Client: The target is a DUF503 domain-containing protein from Pseudomonadota: MPFSRIDNLPEGTLDADVWVAVVSLHLPEAQSLKGRRALVHPIVERAAKAGFAAADLSKGDRWQRAELAFAAVGRPGSGLKDRLSLFVDDLSRDPRLALLDVALEER

The starting nanobody, numbered sequentially, is: QVQLQESGGGLVQAGGSLRLSCAASGNPLSPMIPGWYRQAPGKEREFVAGIRGSTTKYADSVKGRFTISRDNAKNTVYLQMNSLKPEDTAVYYCAAIDIAELRSYWGQGTQVTVSS

Co-folded model of the target and the binder:
């Protein structure tokens, strides 16, 4: 069945930025999937307190690896990308982990 | 934008040493987090060492044997590899993480082969 309507977007009325960063981590202290979750859970909590949505994208039985996404929405010029990069910077200073990769996912 | 080129790989006997270099062009490495990674055949790429300012991090498997360093004037990062083992055989990649831009840059890799 076809969709019954398509809305035109209002001209110039939507003014929002969306930023998503995906961070790959090495977790040398993780000795199990339970151990990985114990290291990741506080990171997800810190992201939420900093105003970001967070997702654990980690796969399989690779307990010494984690893949995390952090997302935010806000007004253009509100410094959202800078806030996200500061959060990743703080995360990168944790001695219990090492950054493997960072990628910004554009809209 | 930064472009990374690794050099210094080769064949070495177990117990030997090699020094890898990663030269960057385009932008300075100094505000970034450069590091070394490796990938053995049939395995996923793994972290070896990283440096941020004067702070270094190492994978457990290389601690005490490998040393990462940098020369900001030459826009270059180094990996001194001592007491090499056959298990260190891999393609070694240089990378630089630019947290301000939430982006990583990667070199093409240099082969290190450690014979027993």
């Amino acid at each position: 069945m076809p969709f019954s309507r398509i809305d035109n977007l209002p001209e110039g009325t939507l003014d929002a930025d969306v930023w998503v960063a995906v961070v790959s981590l090495h977790l040398p202290e993780a000795q199990s999937l339970k151990g990985r979750r114990a290291l990741v859970h506080p990171i997800v909590e810190r992201a939420a307190k900093a105003g970001f949505a967070a997702a654990d994208l980690s796969k399989g039985d690779r307990w010494q690896r984690a893949e995390l996404a952090f997302a935010a929405v806000g007004r253009p010029g509100s410094g959202l990308k800078d806030r996200l990069s500061l959060f990743v910077d703080d995360l990168s200073r944790d001695p219990r982990l090492a950054l493997l990769d960072v990628a910004l996912e554009e809209r | 934008q930064v472009q990374l080129q690794e050099s210094g790989g080769g064949l070495v006997q177990a117990g030997g040493s090699l020094r890898l270099s990663c030269a960057a062009s385009g932008n300075p490495l100094s505000p970034m987090i450069p590091g070394w990674y490796r990938q053995a055949p049939g395995k996923e790429r793994e972290f070896v060492a990283g440096i941020r300012g004067s702070t270094t991090k190492y994978a457990d498997s290389v601690k005490g044997r490998f040393t990462i360093s940098r020369d900001n004037a030459k826009n270059t990062v180094y990996l001194q590899m001592n007491s090499l083992k056959p298990e260190d055989t891999a393609v070694y990649y240089c990378a630089a993480i630019d947290i301000a831009e939430l982006r990583s840059y990667w070199g093409q890799g240099t082969q290190v082969t450690v014979s027993s």

Consultant: Everything said here about structures and binding is computed, not measured.

Client: The first round is I99→L in CDR3, where the isoleucine rests against target S85, V88, D89 and L99. Is binding impaired?

Consultant: No, it's predicted to be preserved. The leucine still meets target D89 and L99, and its backbone hydrogen-bonds to S85. A similar hydrophobic side chain seems tolerated, but the starting sequence remains the working design.

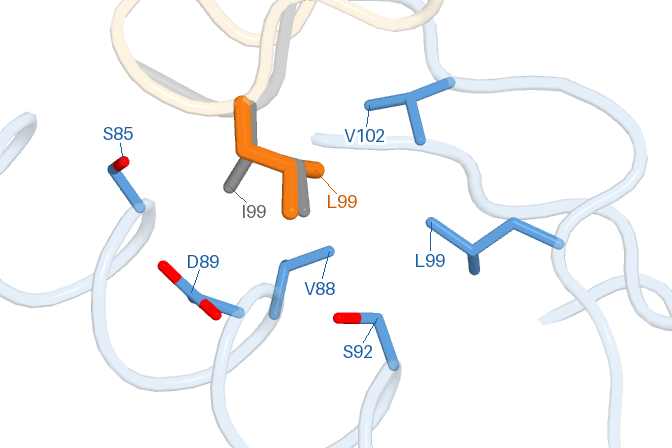
I99→L near target S85, V88, D89 and L99, with the old side chain gray, the new one orange and target residues blue. Each close-up shows one of several predicted models, with close polar atoms joined by dashes; the description keeps to bonds found in a majority of the models.

Client: Binder R52, in CDR2, salt-bridges target D89 and hydrogen-bonds to S92, close to R93. Binder L102, in CDR3, contacts target L84, S85, V88, V102 and L104. Does R52→I + L102→E make a weaker binder?

Consultant: Yes, it's predicted to be far weaker. No reliable binding arrangement emerges. A charge in that hydrophobic patch is a plausible cause, though losing the arginine's bonds may also matter.

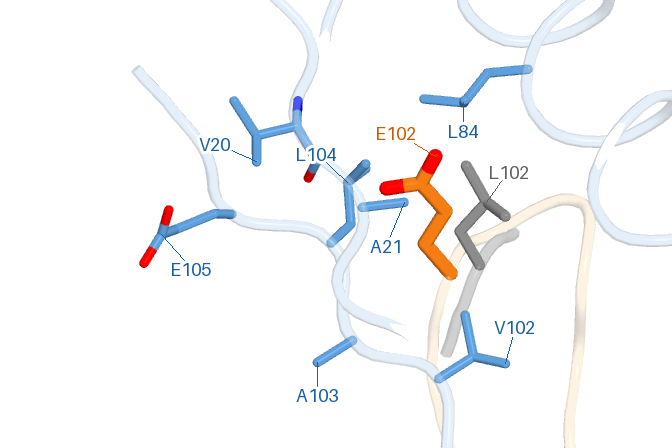
L102→E, overlaid on the earlier pose, near target L84, V102 and L104.

Client: G53 in CDR2 has no steady target contact. What's G53→E likely to do to binding?

Consultant: Likely nothing, so it isn't kept. The glutamate only grazes target R93, apparently too little for the opposite charges to help.

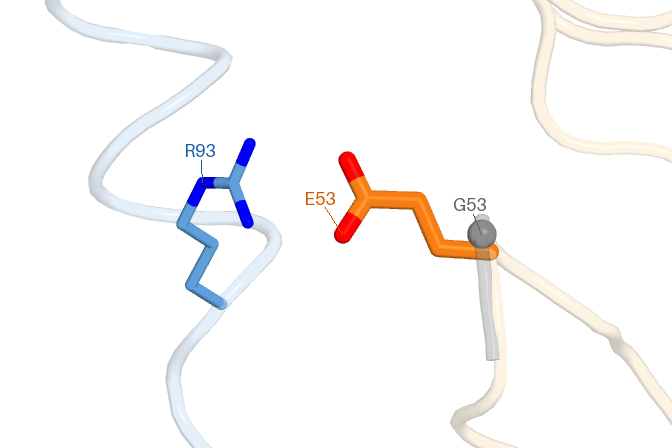
G53→E beside target R93.

Client: Can I99→R, replacing the isoleucine against target V88, D89 and L99, be regarded as beneficial?

Consultant: No, it's predicted to be highly detrimental, with no dependable pose. Although target D89 offers an opposite charge, the hydrophobic neighbors probably suit a long, charged side chain poorly.

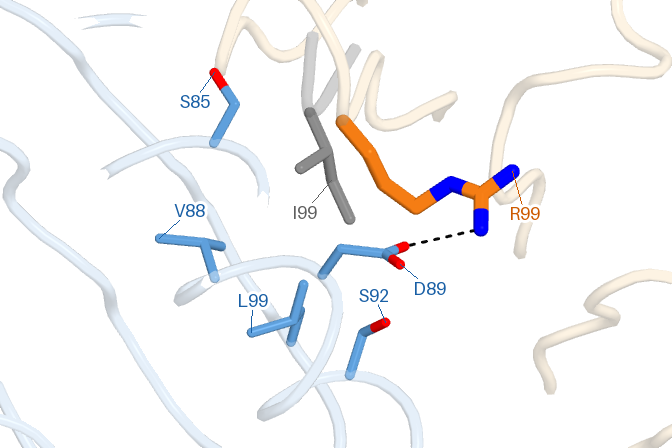
I99→R near target V88, D89 and L99.

Client: What outcome is expected from R52→Q + L102→F, changing the binder's partner for target D89 and its leucine against target L84 and L104?

Consultant: Likely improved binding, and this becomes the working design. Q52 hydrogen-bonds to target D89 and S92 without placing a positive charge beside R93. F102 reaches further, to target A21, K81 and A103, though the backbone bond to L104 goes, as do binder S104's bonds to target V102. Either mutation could explain the gain.

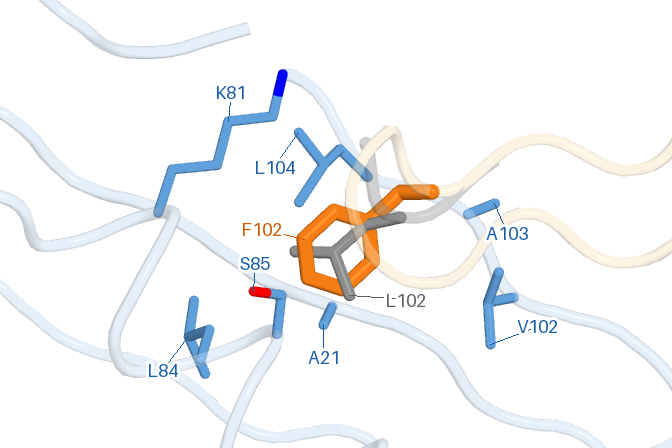
L102→F among target A21, K81, L84 and L104.

Client: S104 in CDR3 hydrogen-bonds to target D101. True or false: S104→R would boost affinity.

Consultant: False; predicted affinity falls sharply. The nanobody docks differently, with the arginine bonding to the backbone of target A16. The original site may have room only for something small.

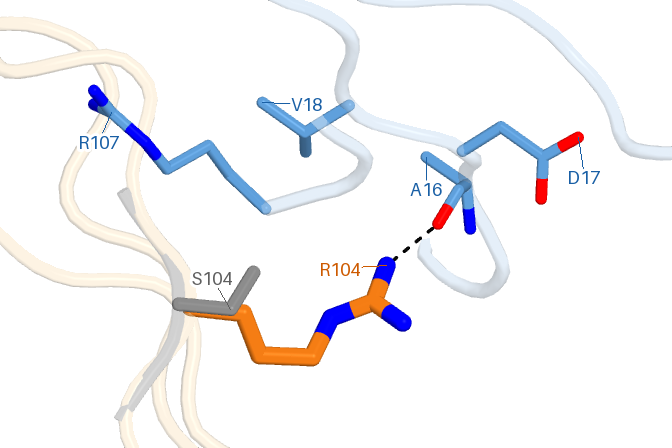
S104→R near target A16, D17, V18 and R107, with the old binder overlaid on the new pose.

Client: A59 in CDR2 has no steady contact, while I97 in CDR3 lies against target L99, L100 and V102. Is binding impaired by A59→Y + I97→W?

Consultant: Yes, severely, in the prediction. Y59 meets target H26 and P28, and W97 adds target D101. However, binder S104 loses its bond to D101, binder F47 leaves target L100, and binder D60 approaches the like-charged target E29. The added bulk may shift the interface, but neither mutation can be blamed alone.

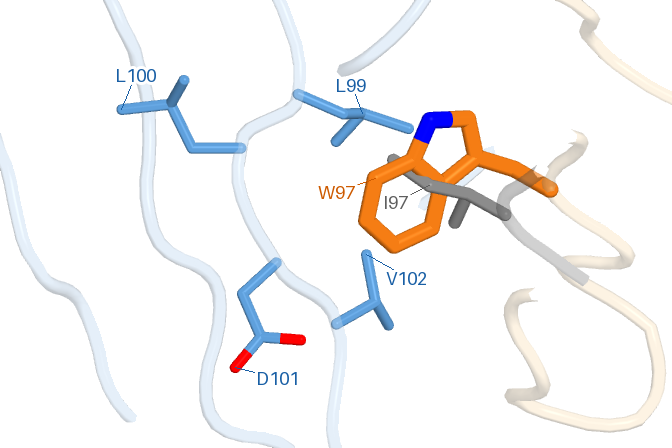
I97→W beside target L99, L100, D101 and V102.

Client: Does I97→T, at that same spot on the target's L99 to V102 strand, make a weaker binder?

Consultant: Yes, it's modelled as weaker. Threonine only skims the strand, and a new bond from binder Y37 to the target L100 backbone doesn't compensate. The smaller, more polar residue probably gives up hydrophobic packing. I97 stays.

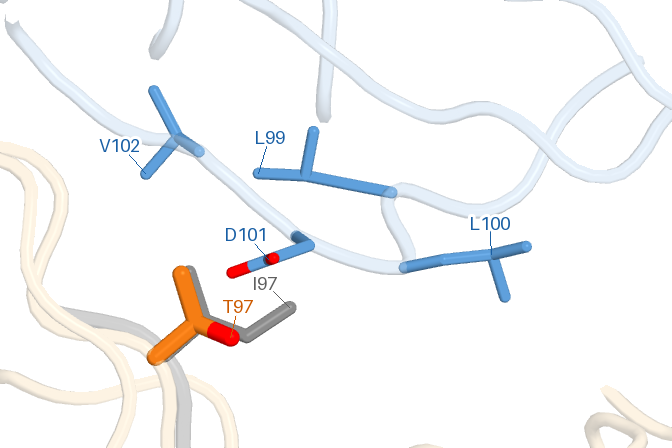
I97→T beside target L99, L100, D101 and V102.

Client: In CDR3, A100 brushes target K81 and S85, and F102 covers the patch around target L84 and L104. What's A100→P + F102→L likely to do?

Consultant: Likely nothing, so the working design stands. Proline stays peripheral. Leucine covers less surface, but the bonds to the backbone of target L104 and V102 return, while binder Q52 loses target D89. These shifts may cancel out.

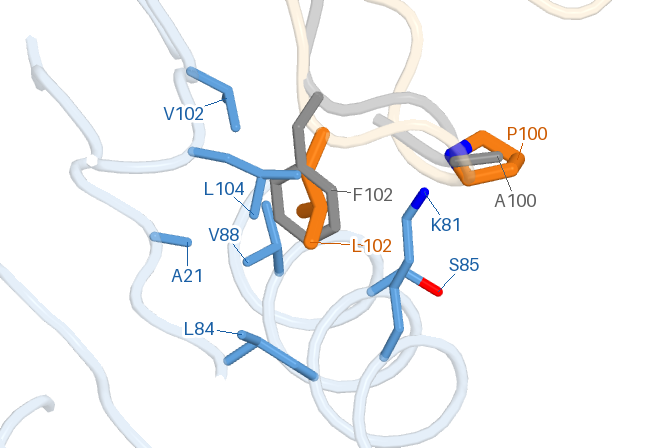
A100→P + F102→L near target K81, L84, S85 and L104.

Client: E101 in CDR3 salt-bridges target K81, beside the patch under binder F102. Is E101→G + F102→R beneficial?

Consultant: No, it's expected to be very detrimental, and no convincing complex forms. Arginine probably suits the hydrophobic patch badly, while glycine removes a charge pair and may loosen the loop.

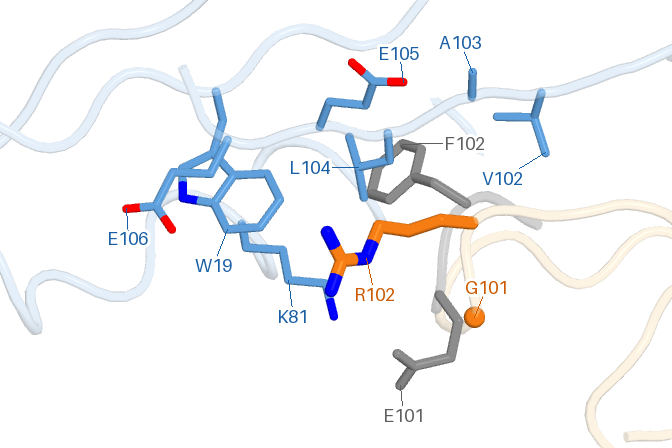
E101→G + F102→R near target K81, V102 and L104.

Client: Next to binder F102 on that patch, R103 just grazes target V102. How should F102→N + R103→M compare with the working design?

Consultant: Binding is likely much impaired. There's no trustworthy pose to read contacts from. I suspect the small, polar asparagine, though the methionine's effect can't be separated.

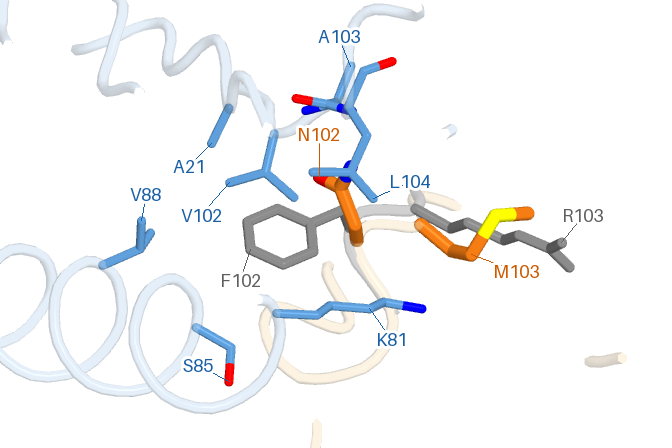
F102→N + R103→M, overlaid on the earlier pose, near target V88, V102 and L104.

Client: True or false: F102→H + R103→N, at the same two positions by target V102, would boost affinity.

Consultant: False; computed affinity drops steeply, again without a settled pose. A ring alone may not suffice when it's as polar as histidine, although both rounds also remove binder R103.

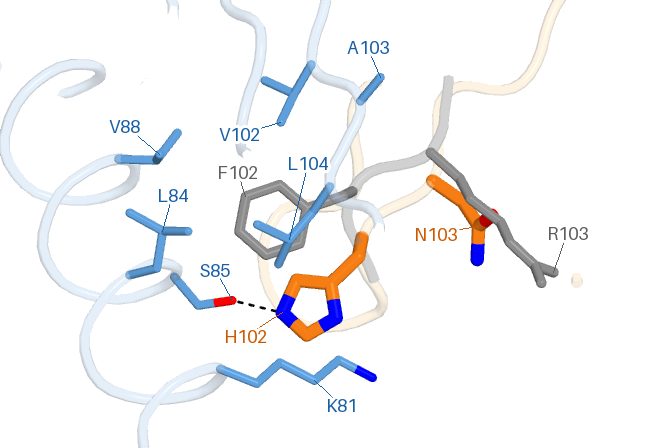
F102→H + R103→N near target L84, V88, V102 and L104.

Client: Neither P28 in CDR1 nor G53 in CDR2 steadily touches the target. Is binding impaired by P28→L + G53→E?

Consultant: Not at all; it's predicted to be enhanced, and both are carried forward. L28 makes no steady contact, but E53 salt-bridges target R93. Binder F47 and I99 trade some packing for backbone hydrogen bonds to target H26 and S85, respectively. G53→E made no difference beside binder R52, so Q52 may free it to pair with R93, or L28 may help indirectly.

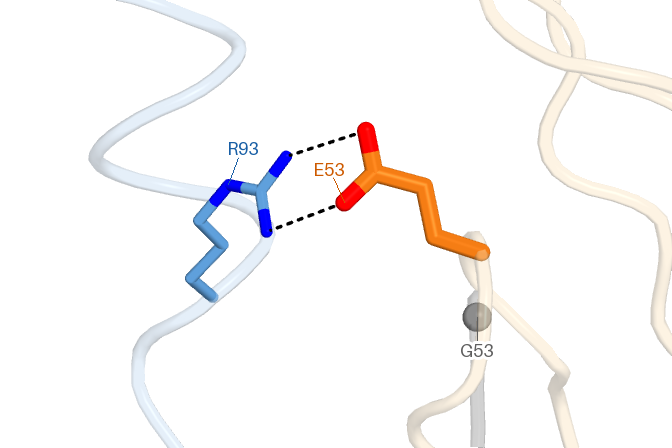
G53→E beside target R93.

Client: In CDR3, D98 lightly touches target V102 and E101 pairs with target K81. Does D98→L + E101→Q make a weaker binder?

Consultant: No, predicted binding is about unchanged, and neither is kept. L98 remains marginal, Q101 has no steady contact, and other contacts come and go. The salt bridge to target K81 looks dispensable.

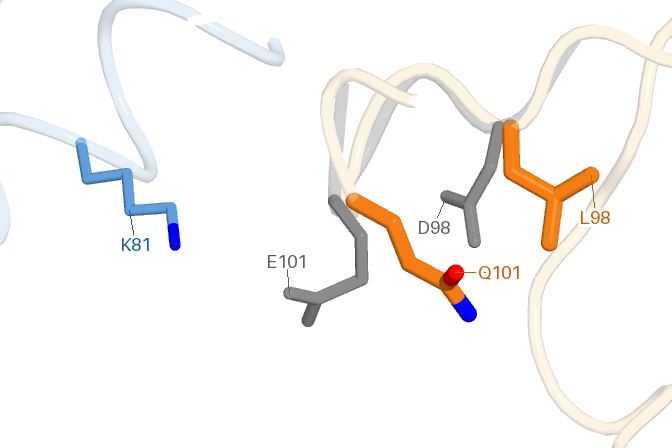
D98→L + E101→Q with target K81.

Client: Binder I97 still sits on target L99, L100 and V102. What's I97→F likely to do to binding?

Consultant: Likely enhance it, and it joins the working design. F97 lies on target L99, L100 and D101, while binder Y37, E44 and K57 gain packing against target L99, R65 and P95, respectively. A flat, nonpolar ring seems to fit this strand well. Tryptophan may be too large, but it appears only alongside A59→Y.

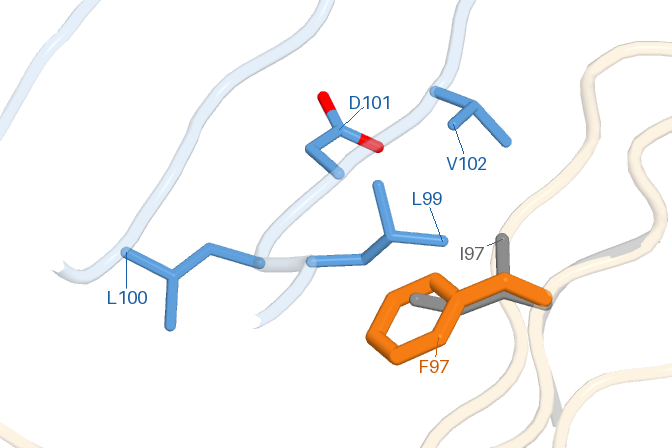
I97→F beside target L99, L100, D101 and V102.

Client: Binder F97 covers that strand, and F102 the patch around target L84, V88 and L104. Can F97→I + F102→L be regarded as beneficial?

Consultant: No, it's predicted to be detrimental, so both phenylalanines stay. I97 contacts only target L99 and V102. L102 regains the backbone bond to target L104 but gives up A21, K81 and A103. Undoing the previous round's gain could be explanation enough.

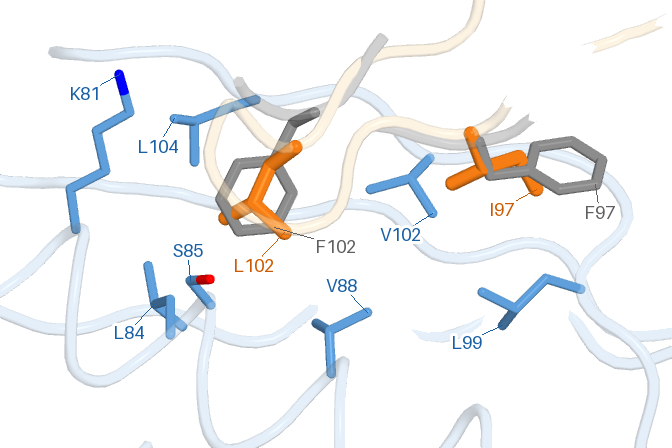
F97→I + F102→L near target L84, V88, L99 and L104.

Client: Binder Q52 hydrogen-bonds to target D89 and S92 and leans on R93. What's expected from Q52→R?

Consultant: Binding is likely comparable, so Q52 stays. Arginine restores the salt bridge to target D89 but puts a positive charge beside R93, and the two effects may offset each other.

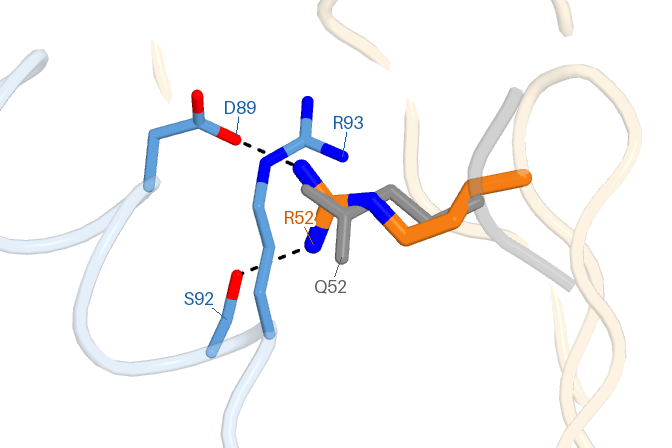
Q52→R near target D89, S92 and R93.

Client: Binder D98 makes only glancing contact with target V102. True or false: D98→F would boost affinity.

Consultant: False; predicted affinity stays level, and the mutation isn't kept. The ring hardly reaches target V102 either, and neighboring contacts merely reshuffle, suggesting that this position contributes little.

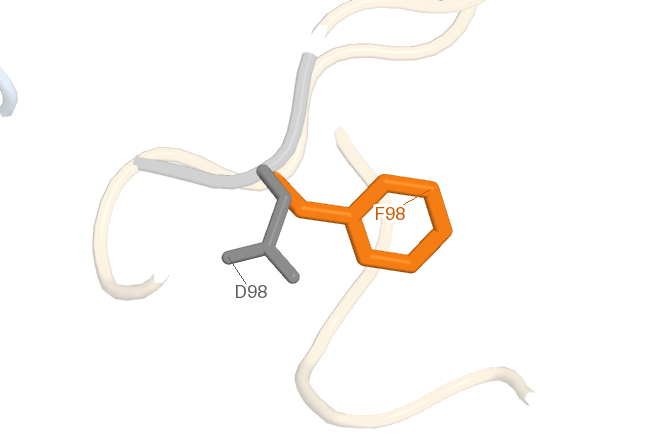
D98→F, with no target residue close enough to be drawn.

Client: Which design comes out best overall?

Consultant: The one carrying P28→L + R52→Q + G53→E + I97→F + L102→F. It's predicted to bind far better than the start, with a confidently modelled interface: QVQLQESGGGLVQAGGSLRLSCAASGNLLSPMIPGWYRQAPGKEREFVAGIQESTTKYADSVKGRFTISRDNAKNTVYLQMNSLKPEDTAVYYCAAFDIAEFRSYWGQGTQVTVSS

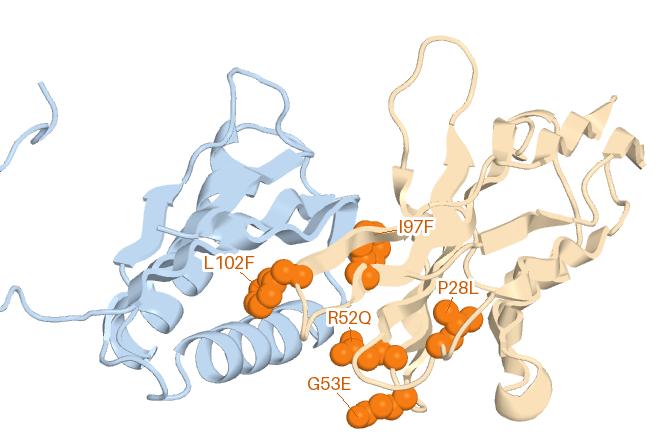
The final complex, with the target pale blue, the binder pale orange and side chains that differ from the start as orange spheres.

Client: What does this target want from a binder?

Consultant: The predictions favor hydrophobic CDR3 side chains against the target's helix and strand: phenylalanine at binder position 97, isoleucine or leucine at 99, and phenylalanine or leucine at 102, with a small serine at 104 facing target D101. In CDR2, they accept glutamine or arginine at 52 for target D89 and S92, and favor glutamate at 53 for R93, at least alongside binder L28. Binder Y37, E44, R45, F47 and K57 supply further contacts, though no round varies them.

They disfavor arginine at binder 99 or 104, threonine at 97, and the bulky pairing of Y59 with W97. Every variant with a charged or polar residue at 102 also fares far worse, although each carries a second mutation, so that position is best kept hydrophobic.